# Changes to a minibinder against a Thalassotalea DUF3630 family protein

Target sequence: MKLTQINSHTVRLDLANQWDQEQALSLSQEILGKLGEHQVIETIAGADRFDCRFRFAEQDFVLHFEHYSESCWIEADDEFNELGIAPLLPVLIKR

Starting binder, the first baseline: MSLMEKVYRLVLYKLEENPKSEEEVQEAAEEFLKENGVGESDRSIYQRARVIVSTSWDKWKKAQ

Folding the sequences together gives this model.
């Protein structure tokens, strides 16, 4: 899994394998499992997208899957959060 | 057809034009959203489009 940071609040995840919409839930559980302690707050499943809102280290994020482009990314949920996506990066890089 | 599917198809059309940079495609997607009534305060929609372009650009570059 490779990471491409798009801005201070958004990191794109390049998954090693091709995936489809039906796999989004299991992939989300695998990705969030890398974080250790976290809390899933809300999951929204649609025909073309899958969004998982979660809390990690007292901050809220959303894991997104987009079907058409096969995009996967995480964004920080609060624009006033000065840390943005930074707390997640070292944990997502670890195995 | 959903708005994000329309954005993705626009991105594919722009890539077929052999753009000079990812920014050309990013600007096209942003303009498309504005033309479809998406206000600049709808950050999540613009961020989704930005990610679609980013992913599609990298795939297109690797295929060249």
């Amino acid at each position: 899994m490779k990471l491409t940071q798009i801005n201070s609040h958004t990191v794109r995840l390049d998954l090693a394998n091709q995936w489809d919409q039906e796999q989004a839930l299991s992939l989300s559980q695998e990705i969030l499992g890398k974080l250790g302690e976290h809390q899933v707050i809300e999951t929204i499943a649609g025909a073309d997208r899958f969004d998982c809102r979660f809390r990690f280290a007292e901050q809220d994020f959303v894991l997104h899957f987009e079907h058409y482009s096969e995009s996967c990314w995480i964004e920080a949920d609060d624009e006033f959060n000065e840390l943005g996506i930074a707390p997640l990066l070292p944990v997502l890089i670890k195995r | 057809m959903s708005l994000m599917e329309k954005v993705y198809r626009l991105v594919l059309y722009k890539l077929e034009e052999n753009p000079k940079s990812e920014e050309e495609v990013q600007e096209a997607a942003e303009e498309f959203l504005k033309e479809n009534g998406v206000g600049e305060s709808d950050r999540s929609i613009y961020q989704r489009a930005r990610v679609i372009v980013s992913t599609s650009w990298d795939k297109w570059k690797k295929a060249q």

All structures and outcomes below were computed, and none was tested experimentally.

## E to Q at position 5, Y to E at 8, R to G at 43, R to M at 50

In binder helix 1, E5 hydrogen-bonded to target Y68, and Y8 packed against target Y68 and S69. In helix 3, R43 formed a salt bridge with target E79, and R50 rested on target I6.

Under these changes, predicted affinity fell sharply. The mutant could not be placed reliably on the target, perhaps partly because a carboxylate replaced the ring at position 8. The baseline was kept.

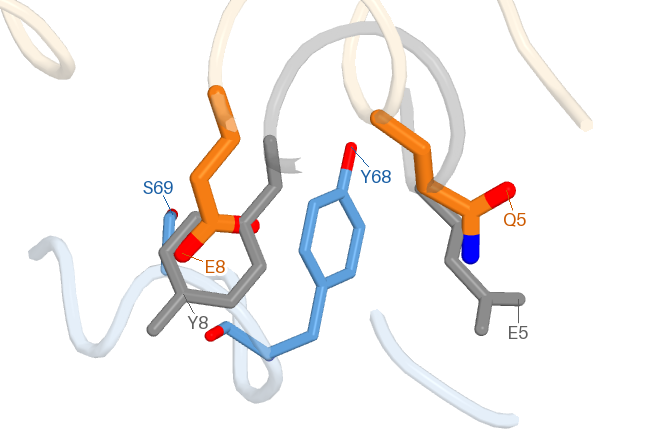
Binder Y8 to E and E5 to Q near target Y68 and S69, with old side chains gray, new ones orange and target residues blue. Each close-up shows one of several predicted models, with close polar atoms joined by dashes; the description keeps to bonds found in a majority of the models.

## S to D at position 2, Q to E at 47, R to K at 48, S to G at 54

Binder loop residue S2 grazed target D48 and Y68. In helix 3, Q47 brushed target T10 and E75, and S54 hydrogen-bonded to target R12. Binder R48 bonded to target D51 and H64 and packed on W73 and the like-charged R49.

This mutant was expected to bind far more weakly than the baseline, which stayed. Binder D2 paired with target R49, and E47 bonded to target T10 but approached the acidic E75. Binder K48 lost the bonds to target D51 and H64, and G54 held target R12 only by a backbone bond. These costs probably outweighed the gains.

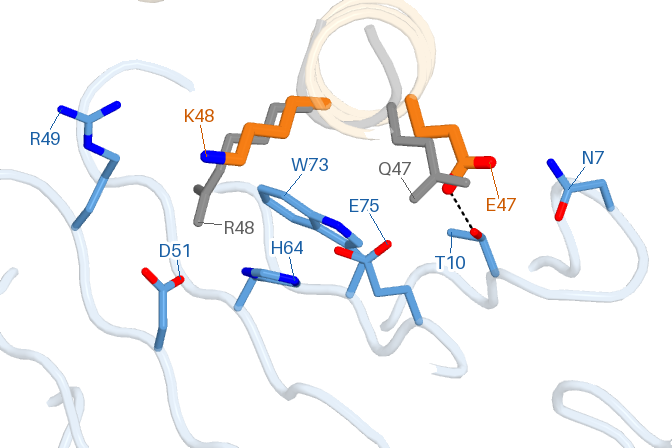
Binder R48 to K and Q47 to E near target T10, R49, D51, H64, W73 and E75.

## E to S at position 5, Y to K at 8, D to T at 58

Binder E5 and Y8 lay against target Y68. In helix 3, D58 formed a salt bridge with target R12, close to the acidic D14.

The changes amounted to a large predicted downgrade and were dropped. No dependable complex emerged, possibly because ring packing and a charge pair were removed together.

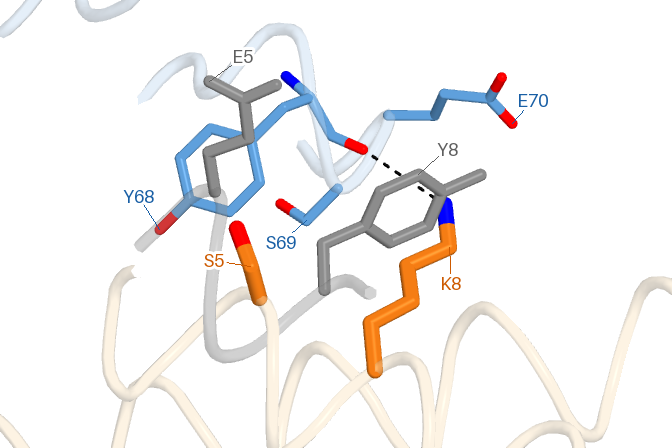
Binder Y8 to K and E5 to S near target Y68, S69 and E70.

## E to F at position 5, R to K at 43, I to K at 52, D to Y at 58

Binder E5, R43 and D58 engaged target Y68, E79 and R12, respectively. In helix 3, I52 packed against target E66 and S69.

When this mutant was modeled, the complex was strongly destabilized, and the baseline stood. Its placement was uncertain; a charge at packing position 52 or the missing acid at 58 may have contributed.

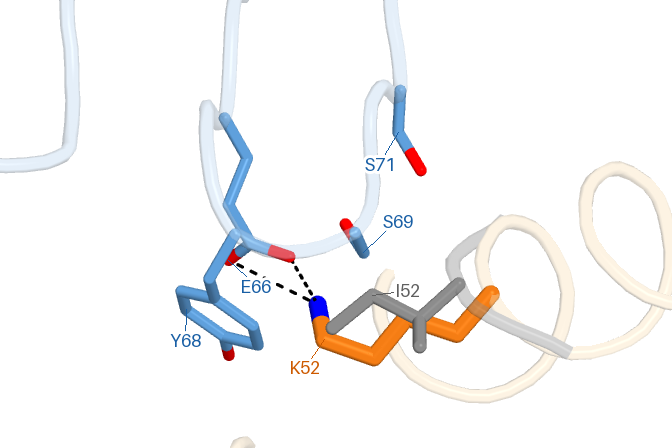
Binder I52 to K near target E66, Y68, S69 and S71.

## Y to N at position 8, Q to T at 47, T to S at 55

Binder Y8 covered target Y68 and S69, while Q47 made only glancing contacts. In helix 3, T55 packed against and hydrogen-bonded to target S71.

In predicted binding, the mutant was inferior to the baseline and was set aside. Binder N8 and T47 gained hydrogen bonds to target E66 and E75, respectively, but N8 stopped packing on target S69, and S55 on target S71. The new bonds apparently did not repay the lost packing.

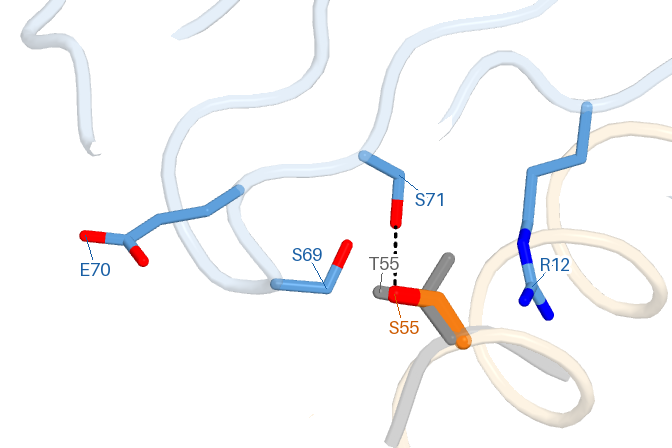
Binder T55 to S near target R12, S69, E70 and S71.

## E to Q at position 5, R to K at 43, R to E at 48, R to Y at 50

Binder E5, R43 and R50 contacted target Y68, E79 and I6, respectively. Binder R48 bonded to target D51 and H64 but sat beside the positive R49.

The mutant was predicted to bind about as avidly as the baseline, which was retained. Binder E48 formed a salt bridge with target R49, while Q5 and Y50 preserved packing. Relief of the repulsion may have offset the losses, including binder K43's disengagement from target E79.

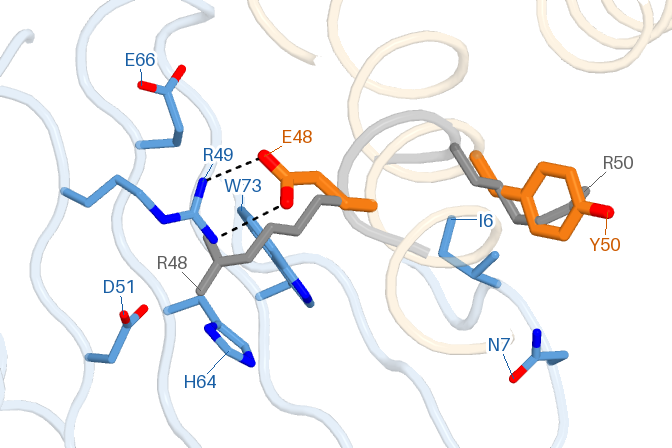
Binder R48 to E and R50 to Y near target I6, R49, D51, H64 and W73.

## R to H at position 43, Q to Y at 47, I to T at 52, T to Y at 55

Binder R43 paired with target E79, and Q47 skimmed target T10 and E75. Binder I52 packed on target E66 and S69, and T55 bonded to target S71.

Computed affinity moved far downward, so the baseline remained. Binder Y47 packed on target N7, H9 and E75, and Y55 reached the backbone of target L13 and C72. However, binder H43 made no lasting contact, T52 hardly met the target, and Y55 lacked the hydrogen bond to target S71. Added bulk seemingly could not replace the original fit.

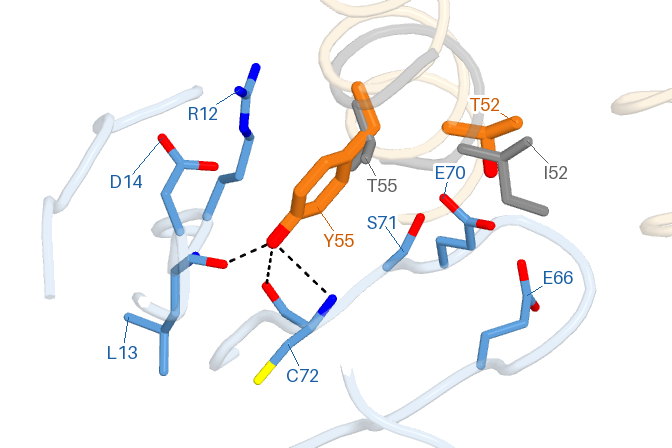
Binder T55 to Y and I52 to T near target R12, L13, E66, S71 and C72.

## S to E at position 2, V to T at 51

Binder S2 lay near target D48. In helix 3, V51 packed against target I6, R12 and W73.

This mutant was expected to show weaker binding and was not adopted. Binder T51 kept the same partners but brought a hydroxyl to a largely nonpolar patch, while E2 placed a like charge near target D48. Either could have been responsible.

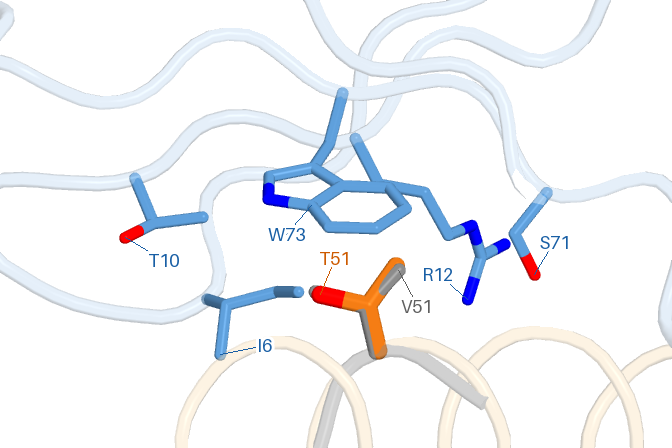
Binder V51 to T near target I6, R12 and W73.

## E to M at position 5, Y to D at 8, R to L at 50

Binder E5 and Y8 shared target Y68, and R50 leaned on target I6.

Together the changes were a severe predicted downgrade, leaving the baseline in place. No reliable binding arrangement was found. As with the earlier charged replacements at position 8, loss of the ring was a plausible but unisolated cause.

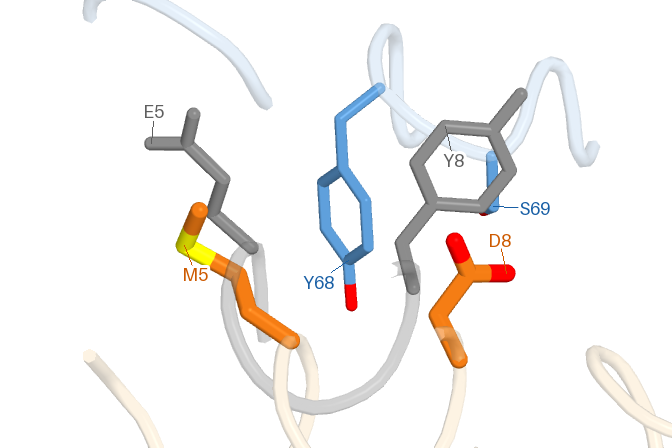
Binder Y8 to D and E5 to M near target Y68 and S69.

## Y to I at position 8, D to S at 58

Binder Y8 packed on target Y68 and S69, and D58 paired with target R12.

The modeled complex was greatly destabilized, and neither change was kept. Binder I8 retained both partners, whereas S58 offered target R12 only a hydrogen bond. Binder E5 also lost its bond to target Y68. The charge pair, the flat aromatic face, or both may have mattered.

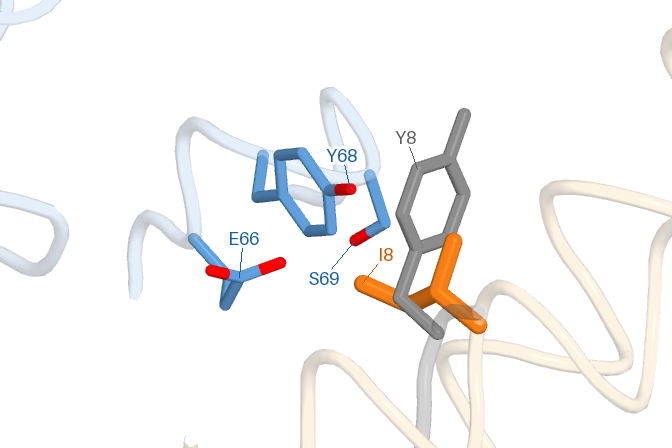
Binder Y8 to I near target E66, Y68 and S69.

## S to T at position 2, E to D at 5, R to K at 50

Binder S2 grazed target D48 and Y68, E5 bonded to target Y68, and R50 packed on target I6.

For predicted binding, the mutant was far inferior to the baseline, which stayed. Binder T2 remained peripheral. The shorter D5 lost its hydrogen bond and sat near target D48 and E66, while binder K50 let go of target I6. Repulsion and reduced packing were likely contributors.

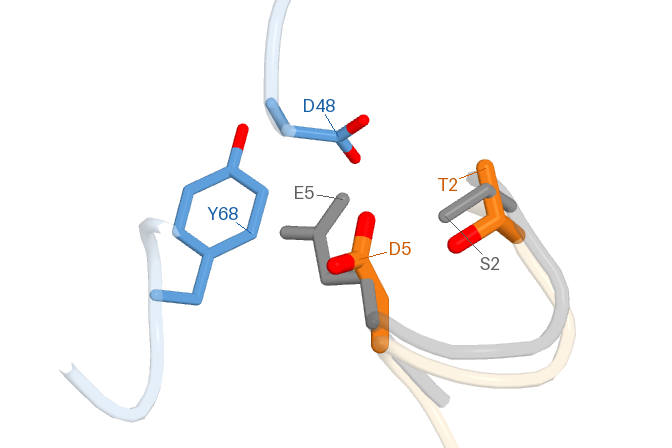
Binder E5 to D and S2 to T near target D48 and Y68.

## E to P at position 5, V to T at 51, T to S at 55, K to Q at 59

Binder E5 contacted target Y68, V51 target I6, R12 and W73, and T55 target S71. In helix 3, K59 paired with target E70 and bonded to the backbone of target S69.

The mutant was expected to bind much less avidly and was discarded. Its position on the target was unresolved. Proline may have distorted helix 1, and binder T51 and S55 had each appeared in mutants predicted to be weaker.

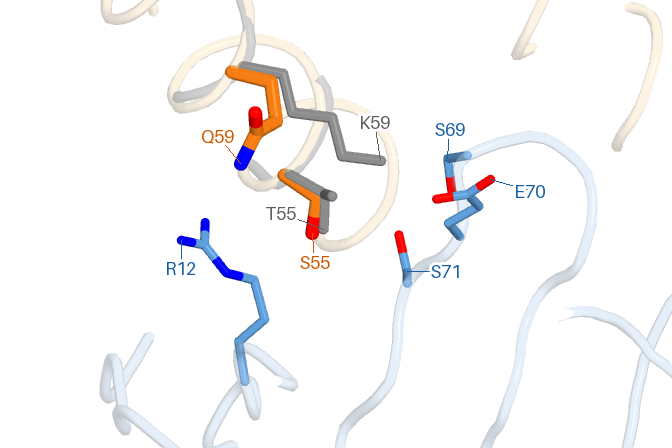
Binder K59 to Q and T55 to S, overlaid on the baseline pose, near target S69, E70 and S71.

## R to Y at position 43, I to A at 45, I to V at 52, K to E at 62

Binder R43 paired with target E79, and I52 packed on target E66 and S69. Also in helix 3, I45 and K62 had no persistent target contacts.

Under these changes, predicted affinity hardly moved, and the baseline was retained. Binder V52 preserved the packing, Y43 brushed target H9, T10 and E75, and A45 and E62 stayed clear. The salt bridge to target E79 appeared dispensable.

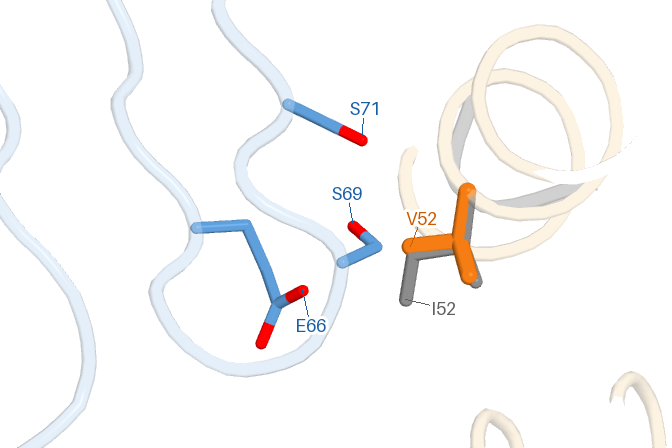
Binder I52 to V near target E66, S69 and S71.

## E to K at position 5, V to S at 51

Binder E5 bonded to target Y68, and V51 sat against target I6, R12 and W73.

This mutant was predicted to bind far more weakly and was dropped. Binder K5 only packed on target Y68. Binder S51 hydrogen-bonded to target W73 but lost contact with target I6 and R12. Like the threonine mutants, this suggested a preference for a nonpolar residue at 51, although the charge reversal at 5 could also have contributed.

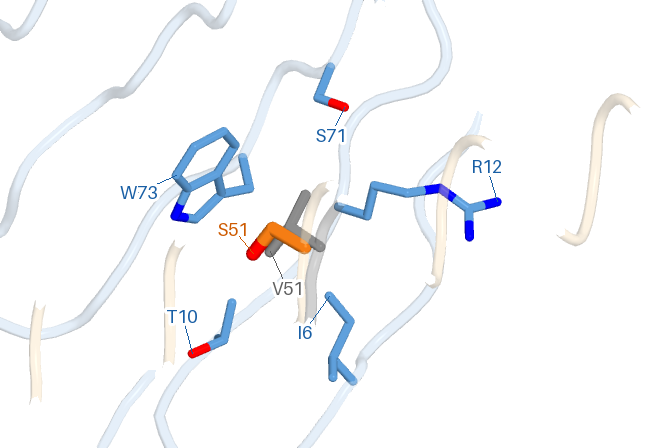
Binder V51 to S near target I6, R12 and W73.

## M to D at position 4, Y to F at 8, R to Y at 43, I to V at 52

In binder helix 1, M4 had no lasting target contact, and Y8 packed on target Y68 and S69. Binder R43 paired with target E79, and I52 met target E66 and S69.

The changes were a predicted upgrade, and all entered the new baseline. Binder D4 formed a salt bridge with target R49 and packed on Y68, despite the nearby target D48. Binder F8 and V52 kept their partners, while Y43 was disengaged and R48 lost its bonds to target D51 and H64. Since Y43 and V52 had appeared in a neutral mutant, D4, F8 or both probably supplied the gain.

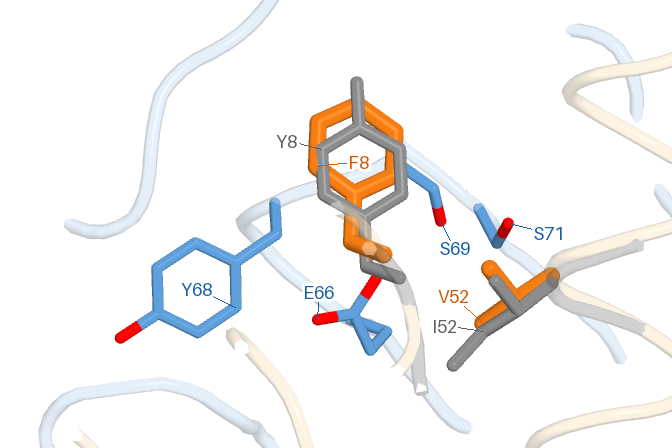
Binder I52 to V and Y8 to F near target E66, Y68, S69 and S71.

## S to R at position 44, Q to N at 47, R to H at 48

In binder helix 3, S44 made no persistent contact, and Q47 skimmed target N7, T10 and E75. Binder R48 now packed on target E66, W73 and the like-charged R49.

When these changes were modeled, the complex was stabilized, and the mutant became the baseline. Binder R44 formed salt bridges with target E75 and D77, and N47 hydrogen-bonded to target N7 and T10. Binder H48 bonded to target E66 and kept its packing on W73 without the repulsion from target R49. Better polar matching likely outweighed binder V51's lost packing on target I6 and R12.

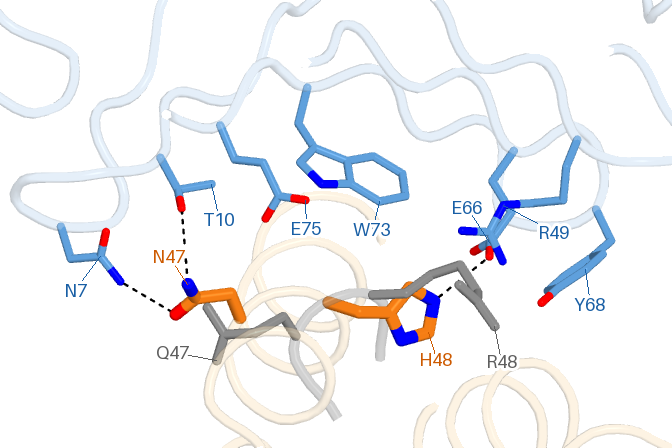
Binder R48 to H and Q47 to N near target N7, T10, R49, E66 and W73.

## I to A at position 45, K to N at 59

Binder I45 had no regular target partner, and K59 formed a salt bridge with target E70.

In predicted binding, the mutant was superior and replaced the baseline. Binder A45 stayed out of contact, and N59 hydrogen-bonded to target E70. Elsewhere, binder Y43 gained a bond to the backbone of target A76, and N47 to target E75. The changed residues' own contacts did not explain the gain; helix 3 may have settled differently.

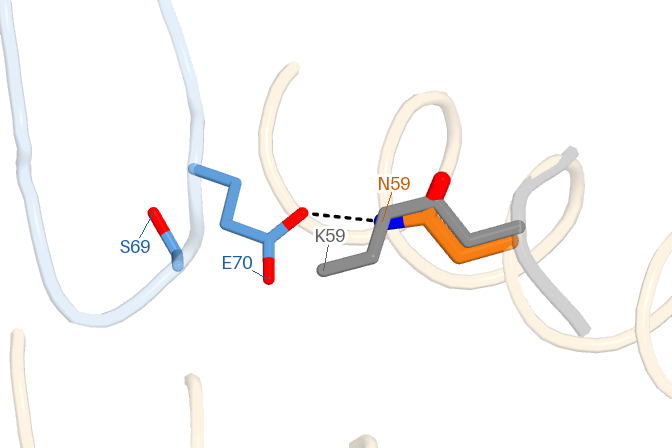
Binder K59 to N near target S69 and E70.

## F to I at position 8, Y to T at 43, V to H at 52, T to Y at 55

Binder F8 packed on target Y68 and S69, and V52 on target S69. Binder Y43 contacted target H9, A76 and E79, and T55 bonded to target S71.

The mutant was expected to bind far less avidly, and the baseline was kept. Binder I8 still packed, but T43 disengaged, H52 shifted to target W73, and E5 lost target Y68. Binder Y55 again gave up the bond to target S71 for the backbone of L13 and C72. Several well-fitted contacts were probably disrupted at once.

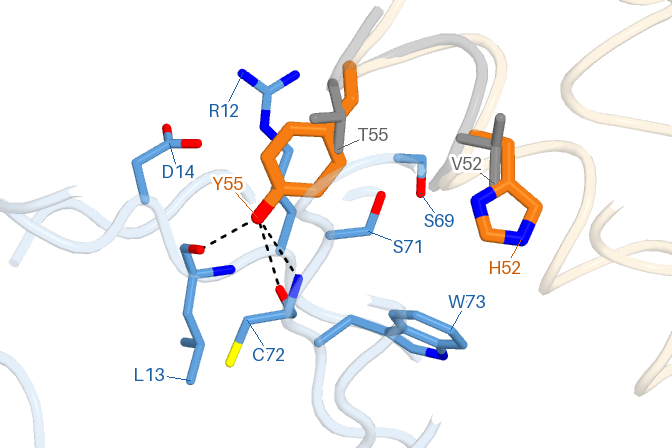
Binder T55 to Y and V52 to H near target R12, L13, S69, S71, C72 and W73.

## Final design and the target's preferences

The best design was the mutant that added A45 and N59. It had a confidently modeled interface and was predicted to bind far better than the starting binder.

Final sequence: MSLDEKVFRLVLYKLEENPKSEEEVQEAAEEFLKENGVGESDYRAYNHARVVVSTSWDNWKKAQ

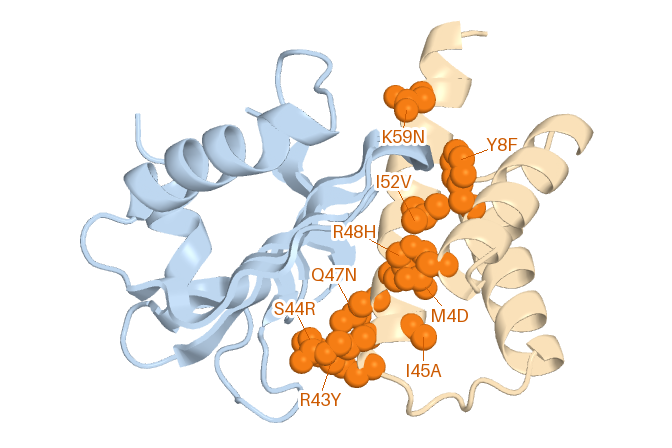
The final complex, with the target pale blue, the binder pale orange and side chains differing from the start as orange spheres.

Because changes always came in groups, preferences at single positions remained inferences. In binder helix 1, the predictions favored an acid at 4 facing target R49, with E5 and an aromatic ring at 8 against target Y68. In helix 3, they favored small nonpolar residues at 51 and 52, on target W73 and S69, and a side chain at 50 able to pack on target I6.

Around that packing, the favored polar residues were binder R44 for target E75 and D77, N47 for target N7, T10 and E75, and H48 for target E66. Further along, binder S54 and D58 held target R12, T55 bonded to target S71, and N59 to target E70. Position 43 was more permissive, with tyrosine in the final design.

The predictions argued against nonaromatic residues at 8, polar residues at 51 or 52, tyrosine at 55, loss of the acid at 58, and acids at 2, 5 or 47 that came to lie beside the target's own carboxylates.